# Mutating a nanobody against an Htaa domain-containing protein

Target, an Htaa domain-containing protein from Actinomycetes: MSRQPGALRWAVKQSFVRYVRVLAAGTCETSGGAELHPGEVIEFPLLAAARAGGRWELNFAGGVRFIAHHGALDVTLSGLRLDLGPDGGSISIAVGDNRLTIASLPPSEPEERDRSLRWQALLPSLTEAGVEVFGSVYAAGIELAPLDAAVPIDS

Starting nanobody, numbered sequentially along the chain: QVQLVESGGGLVQAGDSLRLSCAASGRKLFALNMAWFRQAPGKEREFVAAIRGLDGSTYYADSVRGRFTISKDNAKNTVNLRMNSLKSEDTAIYYCAAMSLAFNIGYVSEEIVSYWGQGTQVTVSS

Folding the sequences together gives this model.
Amino acid sequence: MSRQPGALRWAVKQSFVRYVRVLAAGTCETSGGAELHPGEVIEFPLLAAARAGGRWELNFAGGVRFIAHHGALDVTLSGLRLDLGPDGGSISIAVGDNRLTIASLPPSEPEERDRSLRWQALLPSLTEAGVEVFGSVYAAGIELAPLDAAVPIDS
Amino acid sequence: QVQLVESGGGLVQAGDSLRLSCAASGRKLFALNMAWFRQAPGKEREFVAAIRGLDGSTYYADSVRGRFTISKDNAKNTVNLRMNSLKSEDTAIYYCAAMSLAFNIGYVSEEIVSYWGQGTQVTVSS
């Protein structure tokens, strides 16, 4: 019986994605193993998972690029990392050789299901630093799309 | 909360070189796209050069391409403009500018700038 690989499933911000793809005649391009699914959900493959002190650090492969206004708007999310724990967490992205925390996550504990640890419907809140990633059109503290993450359990 | 402070301006002679620096506080420069603009007396402010936070790629106005070099130092949280072969038409107030990572630096305009410095004067005499 083969084990399903781990992943992050996330629509980012549904109103932003719809604006880019529908209203602004733009594109949403995935790369590096990331895949776009129905409902504007992007799936990023799990690259690595680490646990320490009741916290999880999950790193995901691939990226997504949103282009609109004939190239004037150009947003890239890649090197996604989740930091998850009982007192809260965060989402960060790679920017060159640096890391930028773009949203906070609520306190969470994974559920064991189907030989995986799963976090479901975690609701991100945009950070001050994350405002600049989306063209400063959203205020800090606004809600982004809920996300799901899964990590296979070895036996 | 981003503050930008330019330095390095002054009086120089045509053909000289000059290096402007812009120190940023309140935000790390890698999380922003950065640019230089300038305003000559009696003229509108114009784009000079930009550097992309994501990958460090650069864009230049045609009037300065080959003479000016924009660069950044993430450790010092500064963006720099090295100006070579200066001409009298380069005389202007030079402004440091910052904008969202979401905007392509090939389409830089004043409308997308989120933060401005106060400017530093560069005067090129013969």
């Amino acid at each position: 019986m083969s084990r399903q690989p781990g992943a992050l499933r996330w629509a980012v911000k549904q109103s932003f994605v719809r604006y880019v793809r529908v209203l602004a005649a733009g594109t949403c391009e995935t790369s590096g193993g990331a895949e776009l699914h129905p409902g504007e959900v992007i799936e990023f493959p799990l690259l690595a998972a680490a646990r320490a002190g009741g916290r999880w650090e999950l790193n995901f492969a691939g990226g997504v690029r949103f282009i609109a206004h004939h190239g004037a708007l150009d947003v890239t999310l890649s090197g996604l990392r989740l930091d998850l724990g009982p007192d809260g967490g965060s989402i960060s992205i790679a920017v060159g050789d640096n890391r930028l925390t773009i949203a906070s996550l609520p306190p969470s504990e994974p559920e064991e299901r189907d030989r995986s640890l799963r976090w479901q419907a975690l609701l991100p809140s945009l950070t001050e630093a994350g405002v600049e990633v989306f063209g400063s059109v959203y205020a800090a503290g606004i809600e982004l799309a809920p996300l799901d993450a899964a990590v296979p359990i070895d036996s | 909360q981003v503050q930008l402070v330019e330095s390095g301006g002054g009086l120089v002679q045509a053909g000289d070189s000059l290096r402007l620096s812009c120190a940023a506080s309140g935000r790390k420069l890698f999380a922003l796209n950065m640019a230089w603009f300038r305003q000559a007396p009696g003229k509108e402010r114009e784009f000079v050069a930009a550097i992309r936070g994501l990958d460090g790629s650069t864009y230049y106005a045609d009037s300065v391409r080959g003479r000016f070099t924009i660069s950044k130092d993430n450790a010092k949280n500064t963006v720099n403009l090295r100006m070579n072969s200066l001409k009298s038409e380069d005389t202007a107030i030079y402004y440091c500018a910052a904008m969202s990572l979401a905007f392509n630096i090939g389409y830089v305009s004043e409308e997308i700038v989120s933060y401005w410095g106060q400017g530093t004067q560069v005067t090129v005499s013969s």

All structures and binding effects here are model predictions, and experiments might show otherwise.

## Mutant 1

The first mutant was p.Phe30Met + p.Ser100Arg. In the nanobody's CDR1, Phe30 lay against target Val95, Asn98, Arg99 and Leu100, while Ser100 in CDR3 hydrogen-bonded to the backbone of target Glu132 and Gly135. The calculation strongly disfavored the pair and gave no reliable complex. Arginine may have been too long for the serine's site, although methionine could also have contributed.

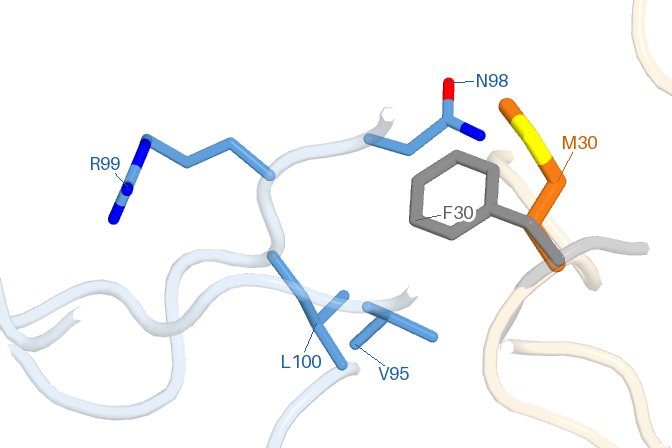
p.Phe30Met overlaid on the earlier pose, with the old side chain gray, the new one orange, and target Val95, Asn98, Arg99 and Leu100 blue. These views use one predicted model apiece and draw its polar contacts as dashes; some don't hold up in repeat predictions, and the text doesn't count them.

## Mutant 2

In p.Asn104Ser + p.Tyr115His, both mutations fell in CDR3. Asn104 hydrogen-bonded to the backbone of target Gly71 and Ala72, and Tyr115 to target Glu132. Predicted binding was about the same, and the starting design was kept. Ser104 retained the backbone bond to Ala72, but the Gly71 bond disappeared and His115 only grazed Glu132. The lost bonds therefore seemed dispensable.

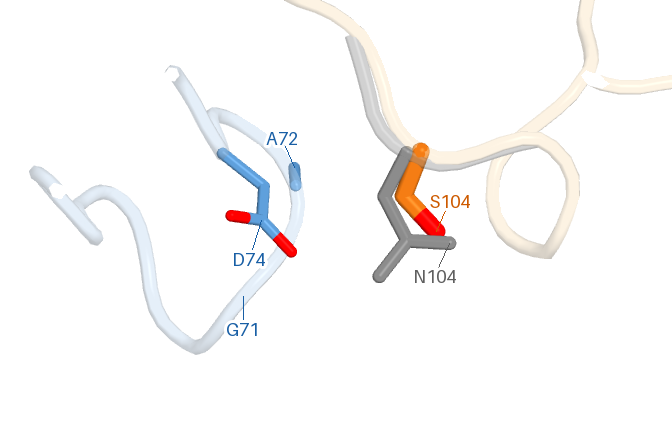
p.Asn104Ser beside target Gly71, Ala72 and Asp74.

## Mutant 3

The mutation p.Phe103Ile replaced a CDR3 ring that rested on target Leu73 and Gly135. The calculation favored neither version, so the mutation was not adopted. Ile103 merely brushed target Ala72, suggesting that the ring's packing had contributed little.

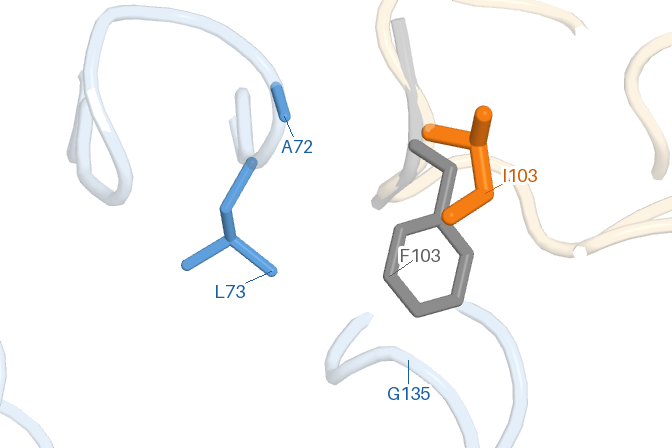
p.Phe103Ile with target Ala72, Leu73 and Gly135.

## Mutant 4

Next came p.Ser100Arg + p.Tyr107Phe. Ser100 sat against target Glu132 and Gly135, while Tyr107 in CDR3 covered target Gly71 and Ala72 and hydrogen-bonded to the His70 backbone. This mutant was predicted to bind far worse and could not be placed reliably. Arg100 was shared with mutant 1, which pointed to crowding at that position, though it was never tested alone.

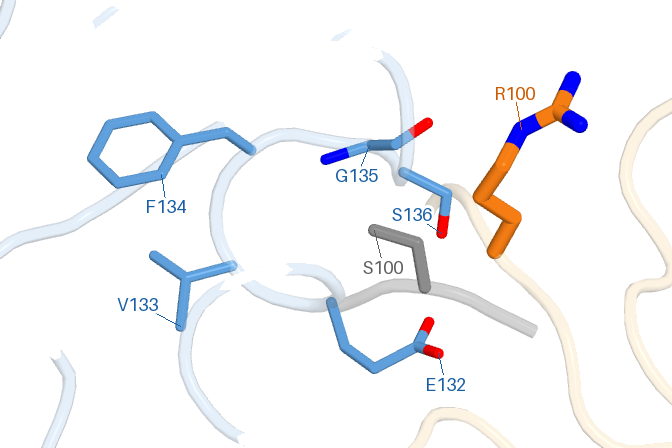
p.Ser100Arg overlaid on the earlier pose, near target Glu132 to Ser136.

## Mutant 5

The pair p.Phe30Leu + p.Ala102Gly shrank two side chains. Phe30 touched target Val95 and Asn98 to Leu100, and Ala102 in CDR3 formed a backbone hydrogen bond with target Asp74. The mutant was predicted to bind better and became the best design so far.

Leu30 kept contact with Val95 and Asn98, while Gly102 bonded to the backbones of both Asp74 and target Glu132. Nanobody Arg27 gained a salt bridge to target Glu128, although Ser100 lost its bonds to the target backbone. Removing the methyl group may have let CDR3 settle closer, but neither mutation could be credited separately.

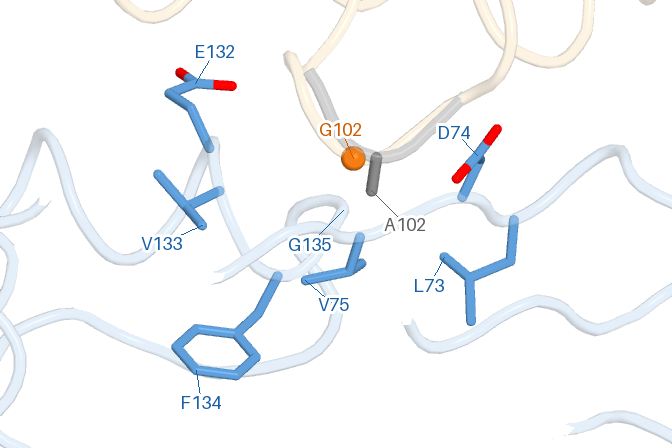
p.Ala102Gly among target Leu73 to Val75 and Glu132 to Gly135.

## Mutant 6

Building on mutant 5, p.Phe103Arg replaced the ring lying against target Gly135. The calculation favored it, making this the best design so far. Arg103 preserved that contact and added a hydrogen bond to the Gly135 backbone. Elsewhere, nanobody Arg52 gained a salt bridge to target Asp74, and Leu54 lost a backbone bond to target Gly96. A hydrogen-bond donor probably suited this site better than the nonpolar phenylalanine or isoleucine.

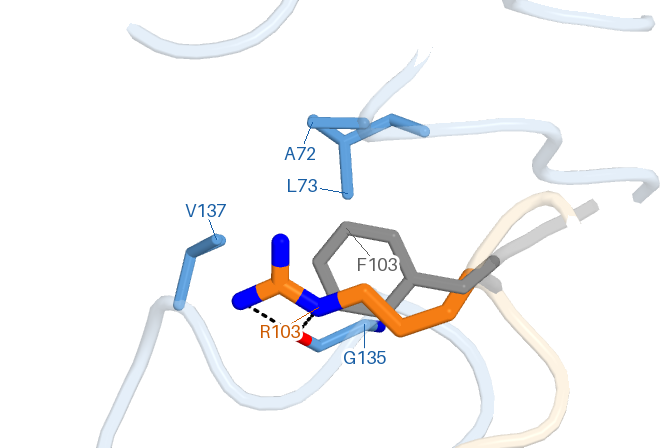
p.Phe103Arg with target Ala72, Leu73, Gly135 and Val137.

## Mutant 7

In p.Gly53Trp + p.Leu101His, the CDR2 glycine had only skimmed target Val95. Leu101 in CDR3 touched target Val133 and shared a backbone hydrogen bond with Glu132. Much worse binding was predicted, with no dependable binding geometry. Tryptophan may have distorted CDR2, or polar histidine may have fitted poorly against valine.

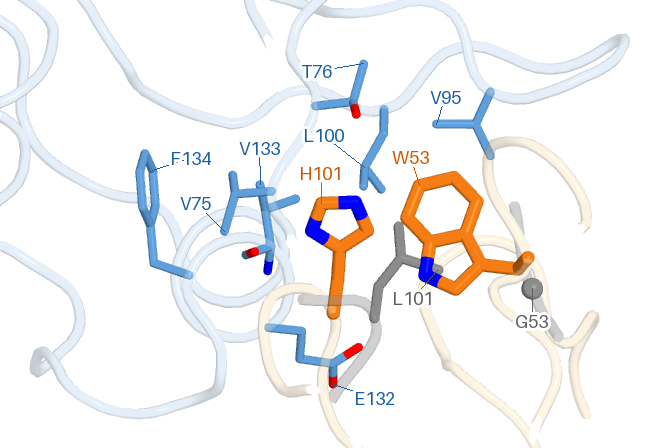
p.Gly53Trp + p.Leu101His near target Val75, Thr76, Val95, Leu100 and Glu132 to Phe134.

## Mutant 8

The mutations p.Gly53Ala + p.Tyr115Phe added a methyl group near target Val95 and removed the hydroxyl that bonded to target Glu132. They were heavily disfavored by the calculation. Ala53 still made only glancing contact with Val95, and Phe115 lost the hydrogen bond. Because mutant 2 had tolerated losing that bond, the contacts offered little explanation. CDR2 may have needed a backbone shape accessible to glycine.

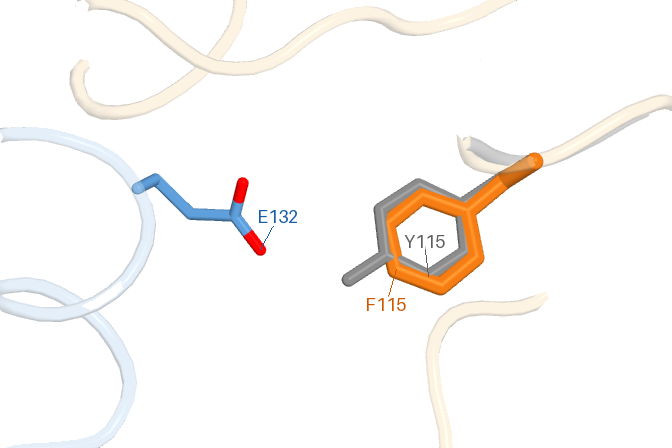
p.Tyr115Phe beside target Glu132.

## Mutant 9

This mutant combined p.Gly53Met + p.Arg103Phe. Gly53 lay at the fringe of target Val95, and Arg103 bonded to the backbone of target Gly135. The combination was predicted to bind far worse. Met53 found no stable partner, while Phe103 rested on target Leu73 and Gly135 without the hydrogen bond. Undoing the gain of mutant 6 probably hurt, and replacing Gly53 may have added to the cost.

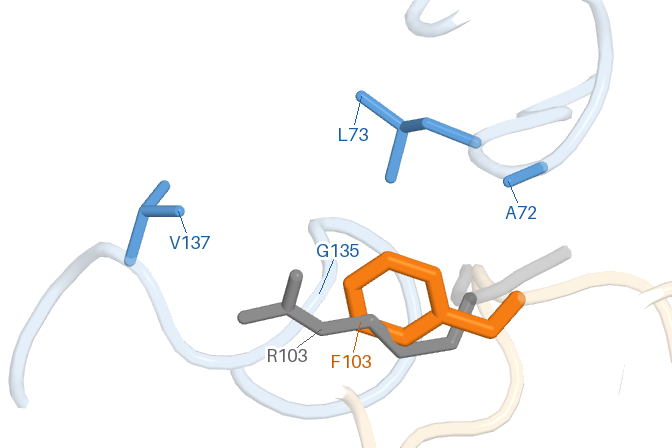
p.Arg103Phe with target Ala72, Leu73, Gly135 and Val137.

## Mutant 10

Before p.Leu30Phe + p.Leu54Ile, Leu30 touched target Asn98, and Leu54 in CDR2 touched target Thr76 and Val95. Predicted binding hardly changed, so mutant 6 remained the best design so far. Phe30 also reached Val95 and target Leu100, and Ile54 kept both of leucine's partners. CDR3 gained contacts while CDR1 lost some with target Glu128 and Glu132, and these shifts may have canceled out.

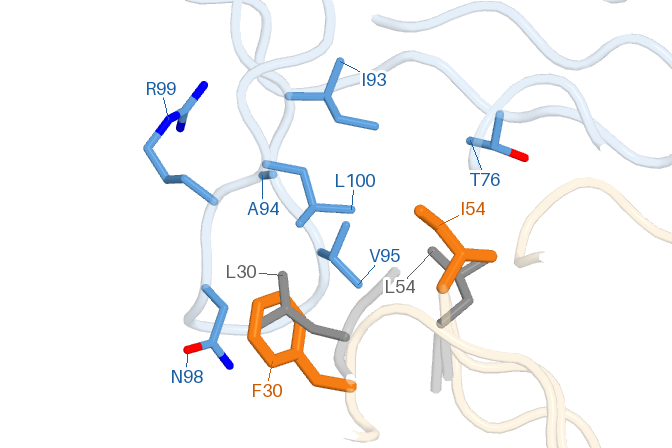
p.Leu30Phe + p.Leu54Ile near target Thr76, Ile93 to Val95 and Asn98 to Leu100.

## Mutant 11

The pair p.Leu54Met + p.Gly102Glu altered the leucine against target Thr76 and Val95 and the glycine bonded to the backbones of target Asp74 and Glu132. The calculation disfavored it by a wide margin and yielded no trustworthy complex. Glutamate between these acidic residues plausibly brought crowding and repulsion, though methionine's share was unknown.

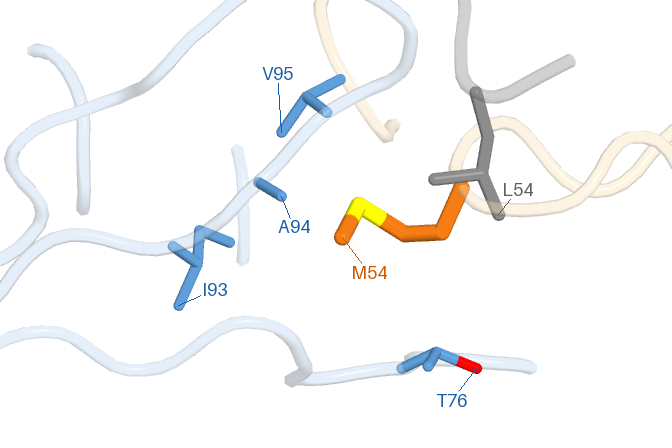
p.Leu54Met with target Thr76 and Ile93 to Val95.

## Mutant 12

On its own, p.Leu54Glu put a charge where leucine had met target Thr76 and Val95. The mutant was predicted to bind far worse, and its position on the target was uncertain. A carboxylate there would probably have given up water without gaining a compensating partner.

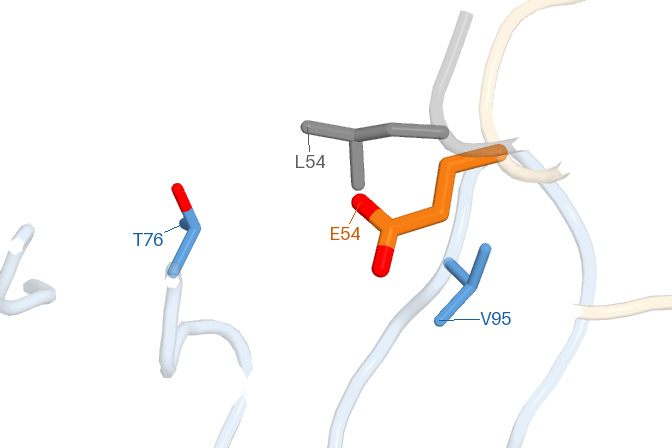
p.Leu54Glu overlaid on the earlier pose, beside target Thr76 and Val95.

## Mutant 13

In p.Leu32Phe + p.Leu54Ile, the original leucines contacted target Glu132 from CDR1 and target Thr76 and Val95 from CDR2, respectively. This mutant was predicted to bind far better and replaced mutant 6 as the best design so far.

Phe32 lay against Glu132, and Ile54 against Thr76. Nanobody Arg52 gained a hydrogen bond to Thr76, and Arg103 one to the target Gly71 backbone. Arg27 traded its salt bridge with target Glu128 for a bond to that residue's backbone, and Tyr115 released Glu132. The broader ring may have covered the nonpolar stem of Glu132 more fully. Ile54 had brought no net gain in mutant 10, hinting at Phe32, but neither mutation was isolated.

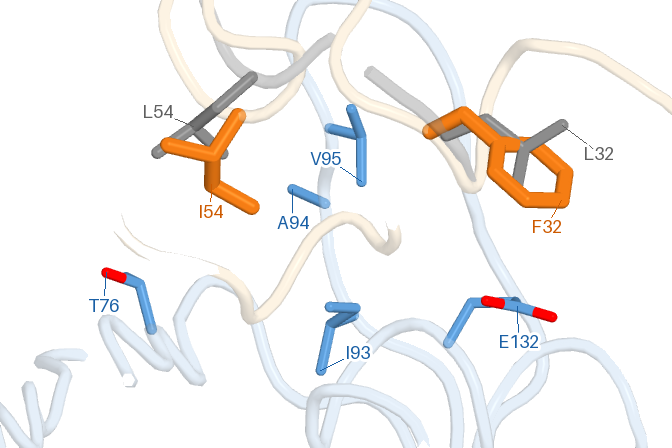
p.Leu32Phe + p.Leu54Ile near target Thr76, Ile93 to Val95 and Glu132.

## Mutant 14

The mutation p.Ile54Glu replaced the branched side chain touching target Thr76. It was sharply disfavored by the calculation. Glu54 made only faint contact with target Thr76, Val95 and Gly96, and nanobody Arg52 lost its bond to Thr76. As in mutant 12, the site appeared to prefer a nonpolar group to an acid.

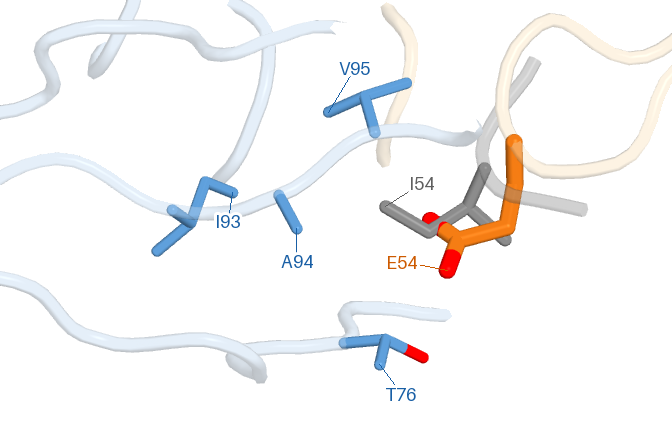
p.Ile54Glu with target Thr76 and Ile93 to Val95.

## Mutant 15

For p.Leu30Phe + p.Ile54Ser, the starting contacts were Leu30 with target Val95, Asn98 and Leu100, and Ile54 with target Thr76. Far worse binding was predicted. Phe30 kept the same partners, but Ser54 scarcely reached target Val95 and Gly96, and nanobody Arg52 lost its links to target Asp74 and Thr76. Since Phe30 had been tolerated in mutant 10, the small, polar serine was the likelier cause.

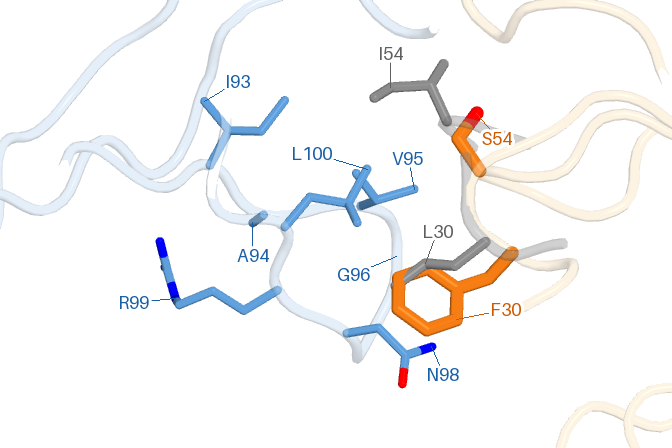
p.Leu30Phe + p.Ile54Ser near target Ile93 to Gly96 and Asn98 to Leu100.

## Mutant 16

Both mutations in p.Gly102Pro + p.Ile112Val lay in CDR3. Gly102 bonded to the backbones of target Asp74 and Glu132, whereas Ile112 was only marginally in contact with target Ala72. The calculation strongly disfavored the mutant and produced no credible complex. Proline lacks a backbone NH and stiffens the chain, so it probably disrupted those bonds, although valine's effect was not separated.

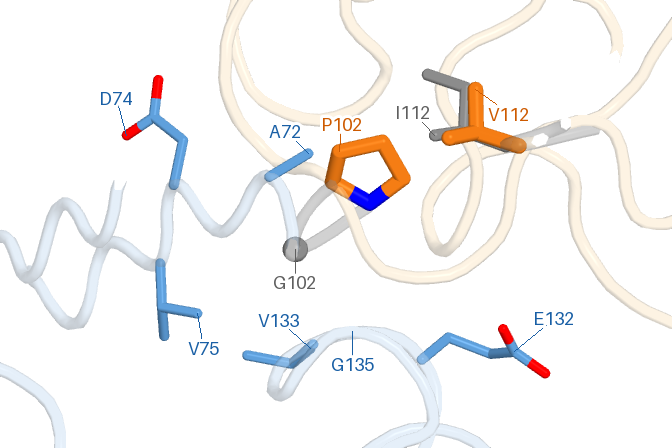
p.Gly102Pro + p.Ile112Val overlaid on the earlier pose, near target Ala72, Asp74, Val75, Glu132, Val133 and Gly135.

## What the predictions favored

The best design overall was mutant 13, carrying p.Phe30Leu + p.Leu32Phe + p.Leu54Ile + p.Ala102Gly + p.Phe103Arg. It was predicted to bind far better than the starting nanobody, with a confidently modelled interface.

Final sequence: QVQLVESGGGLVQAGDSLRLSCAASGRKLLAFNMAWFRQAPGKEREFVAAIRGIDGSTYYADSVRGRFTISKDNAKNTVNLRMNSLKSEDTAIYYCAAMSLGRNIGYVSEEIVSYWGQGTQVTVSS

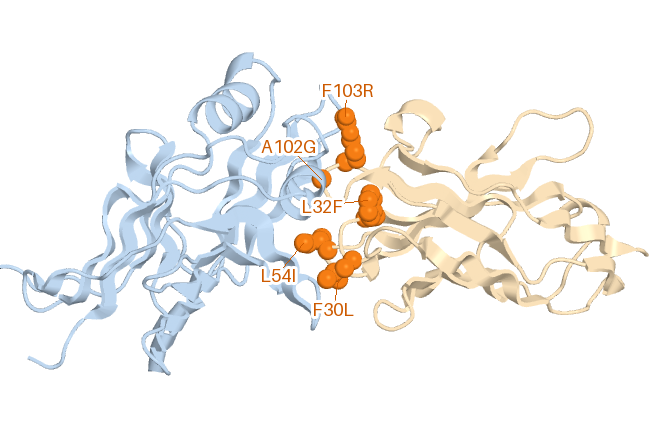
The final complex, with the target pale blue, the nanobody pale orange and the mutated side chains as orange spheres.

The predictions favored a CDR3 that hydrogen-bonded to the target backbone at Gly71, Ala72, Asp74, Glu132 and Gly135. In the nanobody, this meant small Ser100, nonpolar Leu101 against target Val133, flexible Gly102 and a long hydrogen-bond donor, Arg103. Position 104 bonded through its backbone and accepted asparagine or serine.

Around this core, nanobody Arg27 and Phe32 engaged target Glu132, and Arg52 paired with target Asp74 and Thr76. Nonpolar side chains suited the remaining patch: leucine or phenylalanine at nanobody position 30 near target Val95 and Leu100, and isoleucine or leucine at 54 against target Thr76.

The clearest thing to avoid was glutamate at nanobody position 54, which was disfavored on its own. The calculation also disfavored mutants with serine or methionine at 54, arginine at 100, histidine at 101, glutamate or proline at 102, or any tested replacement of Gly53, although each of these came with a second mutation.